# Mutating a nanobody against a (p)ppGpp synthetase/hydrolase

The target is the bifunctional (p)ppGpp synthetase/guanosine-3',5'-bis(diphosphate) 3'-pyrophosphohydrolase of a Bacillota bacterium.

Target sequence: MYSVEEKAIKFVIKAFENKKRIKENINLSFHSISVGFMLKDIGCGEDVVVSGLLHDIIEDTNYNYDYILNMFGKNIADNVLALSENQNITNFKECKLEFINRLYNQNKNIILIEVADKLHNLLSDYNLWKEKGKDALSTLSTTYEMNKWYYLEMKKLFNDKLDKNNSLLVRYNEICDLYFK

Starting nanobody, numbered sequentially along the chain: DVQLVESGGGLVQPGGSLRLSCAASGRTFSTLTMGWFRQAPGKEREFVVAIGPNGYTQDAVSLEGRFTISRDNAKNTVYLQINSLRPEDTAVYYCASQKKPRPKPDLLRDDLDYWGQGTLVTVSS

Every structure and effect here is computed, not measured, with each effect obtained by comparing predicted interfaces.

## 1. p.Ala50Arg, p.Ile51Leu and p.Gln58Glu

These CDR2 mutations have a strongly negative predicted effect relative to the template, the best design so far, which here is the starting nanobody. In the template, Ala50 and Gln58 pack against target Leu140, Ile51 grazes it, and Gln58 also meets target Ile22. The variant yields no reliable pose. New charges may suit this hydrophobic patch poorly, but no mutation can be singled out.

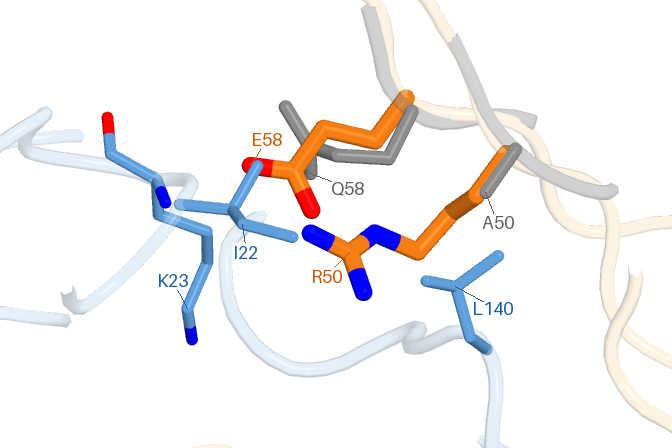
p.Gln58Glu and p.Ala50Arg overlaid on the earlier pose near target Ile22, Lys23 and Leu140, with old side chains gray, new ones orange and target residues blue. Dashes in these pictures mark polar contacts in a single prediction; the text counts only contacts that most of the models share.

## 2. p.Pro103Asp

The predicted effect of this CDR3 mutation is strongly negative. Pro103 rests against target Gln87 and the helix residues Phe92 and Cys95, whereas the aspartate variant cannot be placed with confidence. A carboxylate is probably costly on this largely nonpolar surface.

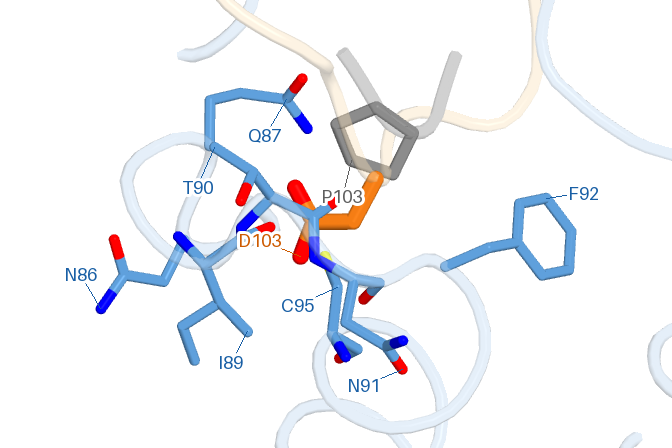
p.Pro103Asp overlaid on the earlier pose near target Gln87, Phe92 and Cys95.

## 3. p.Lys104Tyr

This CDR3 mutation has a negative predicted effect. Lys104 forms salt bridges with target Glu59 and Asp60 and packs on Asp60 and Gln87. Tyrosine retains only the backbone hydrogen bond to target Ser141, suggesting that the acidic pair needs a positive partner.

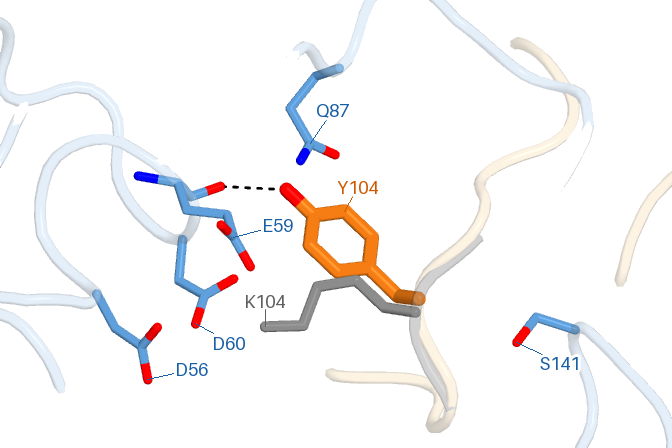
p.Lys104Tyr with target Glu59, Asp60, Gln87 and Ser141.

## 4. p.Pro103Ser

For serine at 103, the predicted effect is negative. It still touches target Cys95 but gives up Gln87 and Phe92, although binder Lys104 gains a salt bridge to target Asp56. Together with the aspartate result, this suggests that proline supplies nonpolar packing, and perhaps loop rigidity, that small polar residues lack.

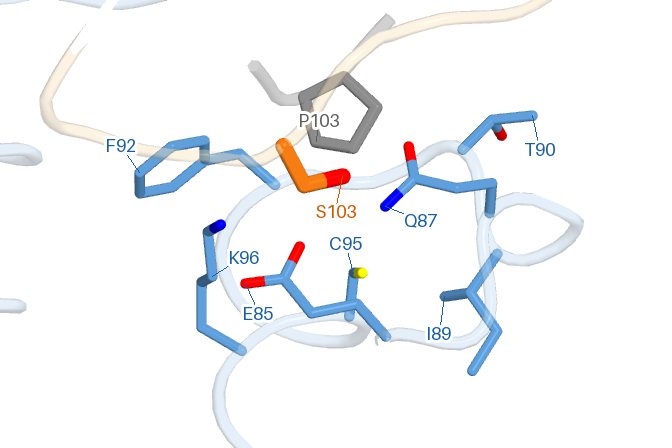
p.Pro103Ser with target Gln87, Phe92 and Cys95.

## 5. p.Thr33Ala

The predicted effect of this CDR1 mutation is positive, and the variant becomes the template. Threonine packs on target Leu140, which alanine only brushes. Meanwhile, binder Arg102 gains a salt bridge to target Asp60 and hydrogen bonds to Gln87 and the Glu59 backbone.

Binder Tyr56 loses its hydrogen bond to target Ser138, Pro105 its packing on Thr139, and Leu107 its packing on Ile22. The smaller side chain may let the nanobody settle differently, with the benefit arising in CDR3.

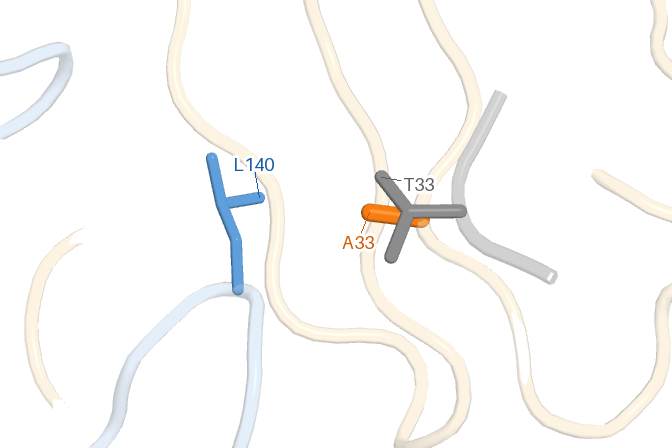
p.Thr33Ala beside target Leu140.

## 6. p.Arg109Glu

Reversing this CDR3 charge has a negative predicted effect, so the template keeps only p.Thr33Ala. Both residues pack on target Lys20 and Ile22 and form a backbone hydrogen bond with Lys20. Glutamate removes the like-charge pairing with Lys20 but loses arginine's hydrogen bond to target Asn25. Binder Arg102 also loses its bond to target Glu59. Here, those losses may outweigh the relief.

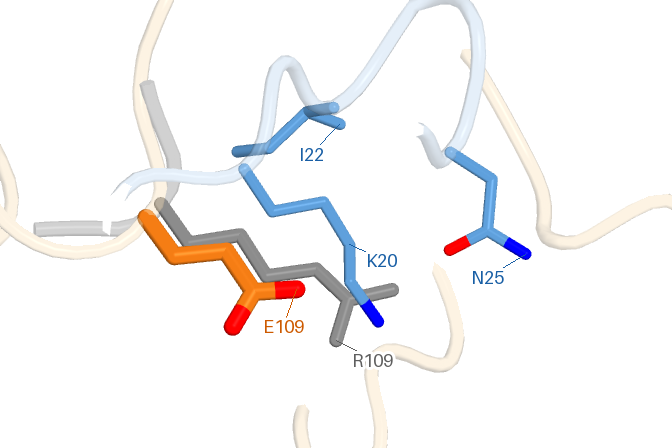
p.Arg109Glu with target Lys20, Ile22 and Asn25.

## 7. p.Pro105Gly

With glycine at this CDR3 position, the predicted effect is negative. Pro105 packs on target Phe92, and its backbone hydrogen-bonds to Thr139 and Ser141, while glycine merely grazes Ser141. Binder Lys100 gains a hydrogen bond to target Asn88, but Arg102 loses its links to Glu59 and Asp60. In this setting, added flexibility may unsettle the loop.

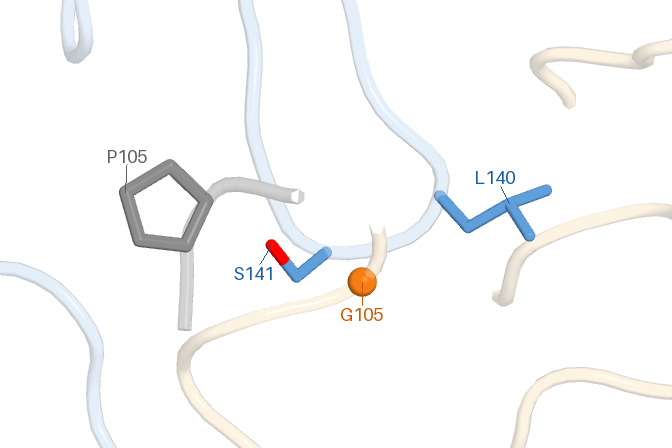
p.Pro105Gly near target Leu140 and Ser141, with the old binder overlaid on the new pose.

## 8. p.Lys100Asn, p.Arg102His and p.Leu108Asp

Together, these CDR3 mutations have a strongly negative predicted effect. In the template, Lys100 skims target Asn88 and Thr90, Arg102 engages Glu59, Asp60 and Gln87, and Leu108 packs on Lys19, Lys20, Arg21, Leu28 and Asp60. No dependable pose emerges for the variant. Losing arginine's charge and placing an acid near Asp60 are both plausible causes.

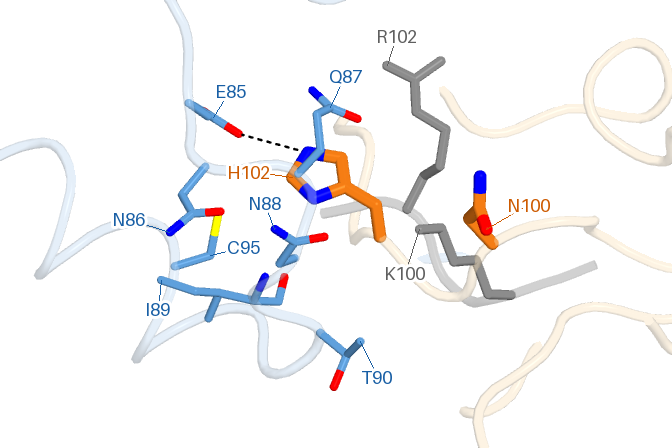
p.Arg102His and p.Lys100Asn near target Gln87, Asn88 and Thr90.

## 9. p.Lys104Leu

The predicted effect of leucine at 104 is strongly negative, and the modelled pose is uncertain. Like tyrosine, leucine cannot replace lysine's salt bridges to target Glu59 and Asp60, which again points to a need for positive charge. The contacts do not explain the steeper drop.

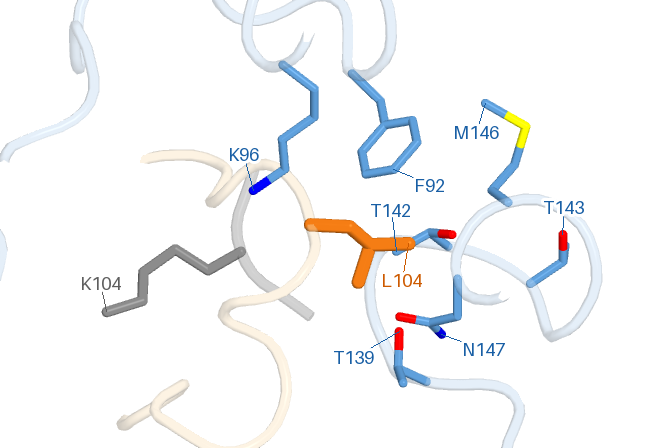
p.Lys104Leu with target Phe92, Lys96, Thr139 and Thr142.

## 10. p.Pro53Ser, p.Lys100Arg and p.Leu107Ile

This combination gives a negative predicted effect. Binder positions 53, in CDR2, and 100 remain marginal contacts. In CDR3, Ile107 packs on target Ile22 and Leu140 but lacks leucine's backbone hydrogen bond with Ile22 and its packing on Ser141.

Binder Asn54 and Tyr56 gain hydrogen bonds to the target backbone, while Arg102 loses those to Glu59 and Gln87 and Pro105 leaves Phe92. Isoleucine's branching near the backbone could disturb the loop, though it is not tested alone.

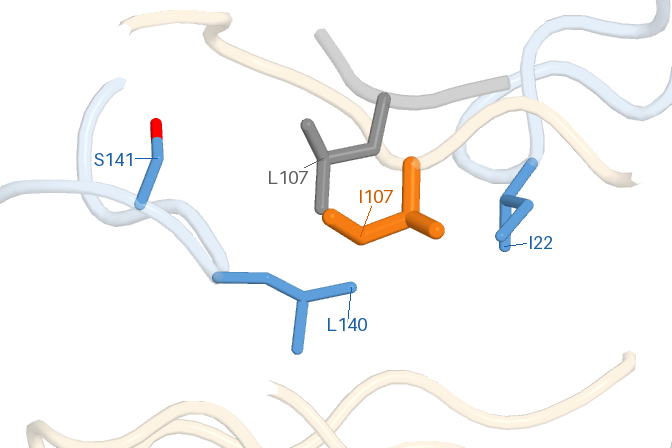
p.Leu107Ile with target Ile22, Leu140 and Ser141.

## 11. p.Pro105Gly, p.Arg109Glu and p.Asp113Ala

For these CDR3 mutations the predicted effect is positive, and all three join p.Thr33Ala in the template. Gly105 keeps the backbone hydrogen bond to target Thr139 but loses Phe92 and Ser141. Glu109 again sheds both the repulsion from target Lys20 and the bond to Asn25. Position 113 makes no stable target contact before or after.

Binder Asp106 trades its salt bridge with target Arg21 for hydrogen bonds to the Ile22 and Lys23 backbones and packing on Lys23. Since p.Pro105Gly and p.Arg109Glu are each negative alone, the gain may reflect their interplay or an indirect effect of p.Asp113Ala.

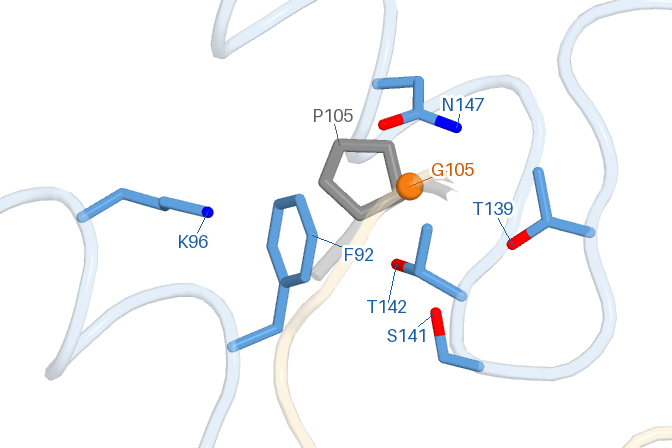
p.Pro105Gly with target Phe92, Thr139 and Ser141.

## 12. p.Pro53Ser, p.Leu107Tyr and p.Glu109Asp

A strongly negative predicted effect follows. Ser53, like proline, hardly reaches target Leu140. Tyr107 abandons target Ile22, Leu140 and Ser141 for Leu28 and Asp60, and Asp109 exchanges Lys20 and Ile22 for a salt bridge with Lys19. Both positions lose their backbone hydrogen bonds to the target, suggesting that CDR3 has slipped out of register.

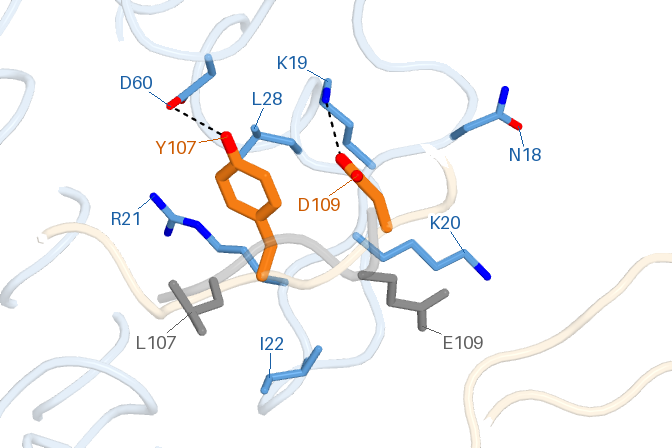
p.Leu107Tyr and p.Glu109Asp with target Lys19, Lys20, Ile22, Leu28 and Asp60.

## 13. p.Tyr56Asn, p.Asp106Glu and p.Leu108Met

The predicted effect of this set is negative. In CDR2, Tyr56 covers target Ser138, Thr139 and Leu140, whereas asparagine contacts only Thr139, adding a hydrogen bond there. Glu106 gains a salt bridge to target Arg21 but loses the bond to Ile22, and Met108 adds Lys20 to leucine's contacts. Binder Pro103 shifts from target Phe92 to Thr90. Reduced nonpolar packing may be the cost, but the mutations cannot be separated.

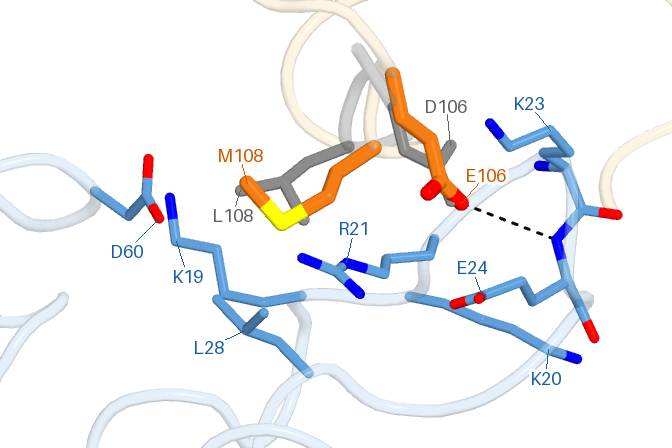
p.Asp106Glu and p.Leu108Met with target Lys20, Arg21, Lys23 and Leu28.

## 14. p.Gln58Ile

Here the predicted effect is essentially neutral, and the template keeps glutamine. Isoleucine preserves the packing on target Ile22 and Lys23 and adds Leu140. This CDR2 position seems to accept either uncharged side chain, with no evident reward for the extra contact.

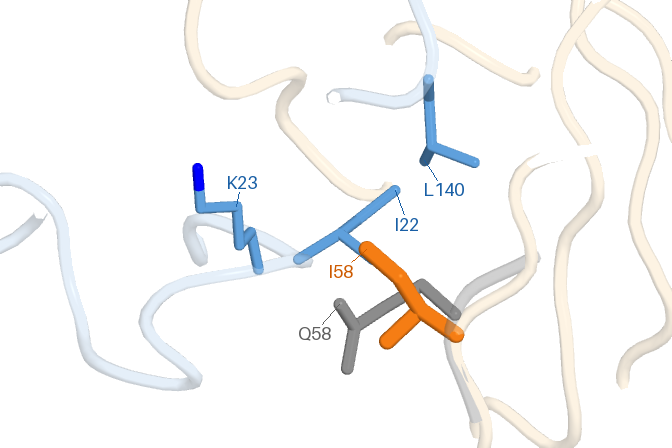
p.Gln58Ile with target Ile22, Lys23 and Leu140.

## 15. p.Pro103Trp, p.Asp106Trp and p.Asp110Tyr

These aromatic CDR3 mutations produce a strongly negative predicted effect. Trp103 keeps target Phe92 and Cys95 and spreads onto Thr90, Asn91 and Ser141. Trp106 reaches target Asn121 and Ser124 but loses aspartate's hydrogen bonds to the backbone of Ile22, Lys23 and Glu24. Tyr110 still touches target Lys19, without the salt bridge. Broader packing apparently fails to replace specific polar contacts.

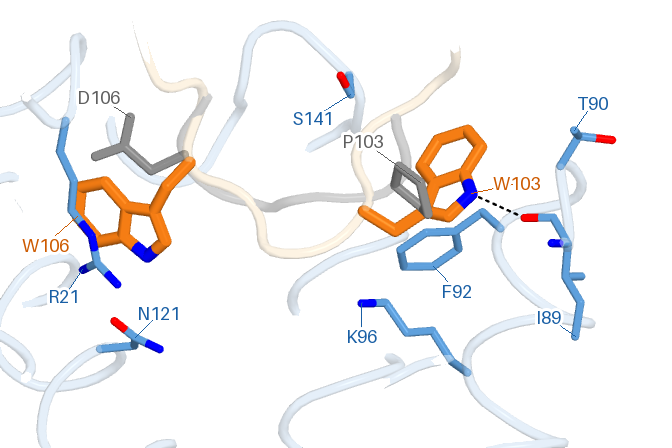
p.Pro103Trp and p.Asp106Trp with target Arg21, Thr90, Phe92, Asn121 and Ser141.

## 16. p.Ala50Gly, p.Leu107Gln and p.Leu108Ile

The predicted effect is strongly negative for this trio. Gly50 nearly loses alanine's contact with target Leu140, and binder Tyr56 leaves it too. Gln107 keeps the backbone bond with target Ile22, packs on Ile22 and Leu140, and hydrogen-bonds to Ser141. Ile108 gains target Lys20 and keeps Leu28 but loses Lys19, Arg21 and Asp60. Binder Asp106 regains target Arg21 as a salt-bridge partner but loses its bonds to Ile22 and Lys23. Thinner packing at both sites may contribute.

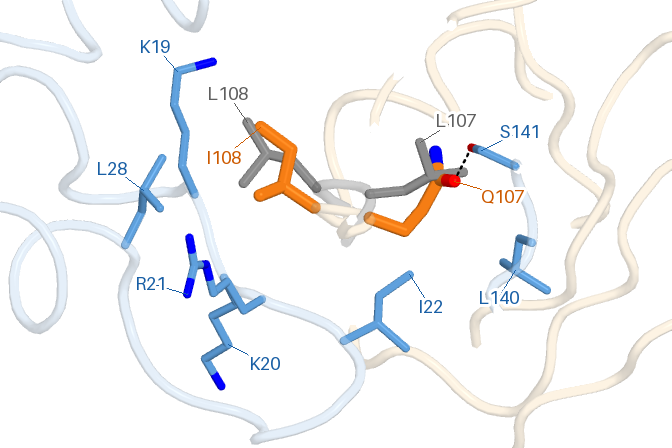
p.Leu108Ile and p.Leu107Gln with target Arg21, Ile22, Leu28, Leu140 and Ser141.

## The resulting design

The best design is variant 11, carrying p.Thr33Ala, p.Pro105Gly, p.Arg109Glu and p.Asp113Ala. Its interface is confidently modelled, and the predicted effect relative to the start is strongly positive.

Final sequence: DVQLVESGGGLVQPGGSLRLSCAASGRTFSTLAMGWFRQAPGKEREFVVAIGPNGYTQDAVSLEGRFTISRDNAKNTVYLQINSLRPEDTAVYYCASQKKPRPKGDLLEDDLAYWGQGTLVTVSS

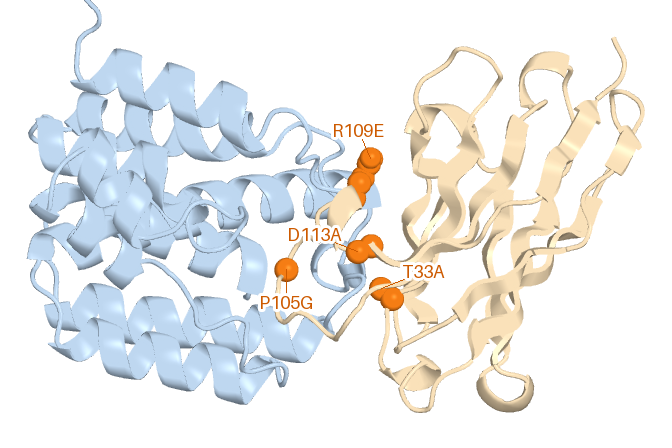
The final complex, with the target pale blue, the binder pale orange and side chains that differ from the start as orange spheres.

## What this target wants

The predictions favor an interface carried mainly by CDR3. Single mutations best support proline at binder position 103, against target Phe92 and Cys95, and a positive side chain at 104, facing Glu59 and Asp60. Binder Arg102 engages the same acidic pair.

Evidence from combined mutations, which is less direct, favors keeping binder Asp106, Leu107, Leu108 and Asp110 along the target loop from Lys19 to Glu24. Around target Leu140, the favored set is binder Ala33, Ala50 and Tyr56, with glutamine or isoleucine at 58. Binder Gly105 and Glu109 are favored only as part of the combination with Ala113.

The predictions argue against small polar residues at 103 and uncharged ones at 104. More tentatively, they disfavor new charges beside target Leu140 and bulky aromatics that displace CDR3's hydrogen bonds and salt bridges.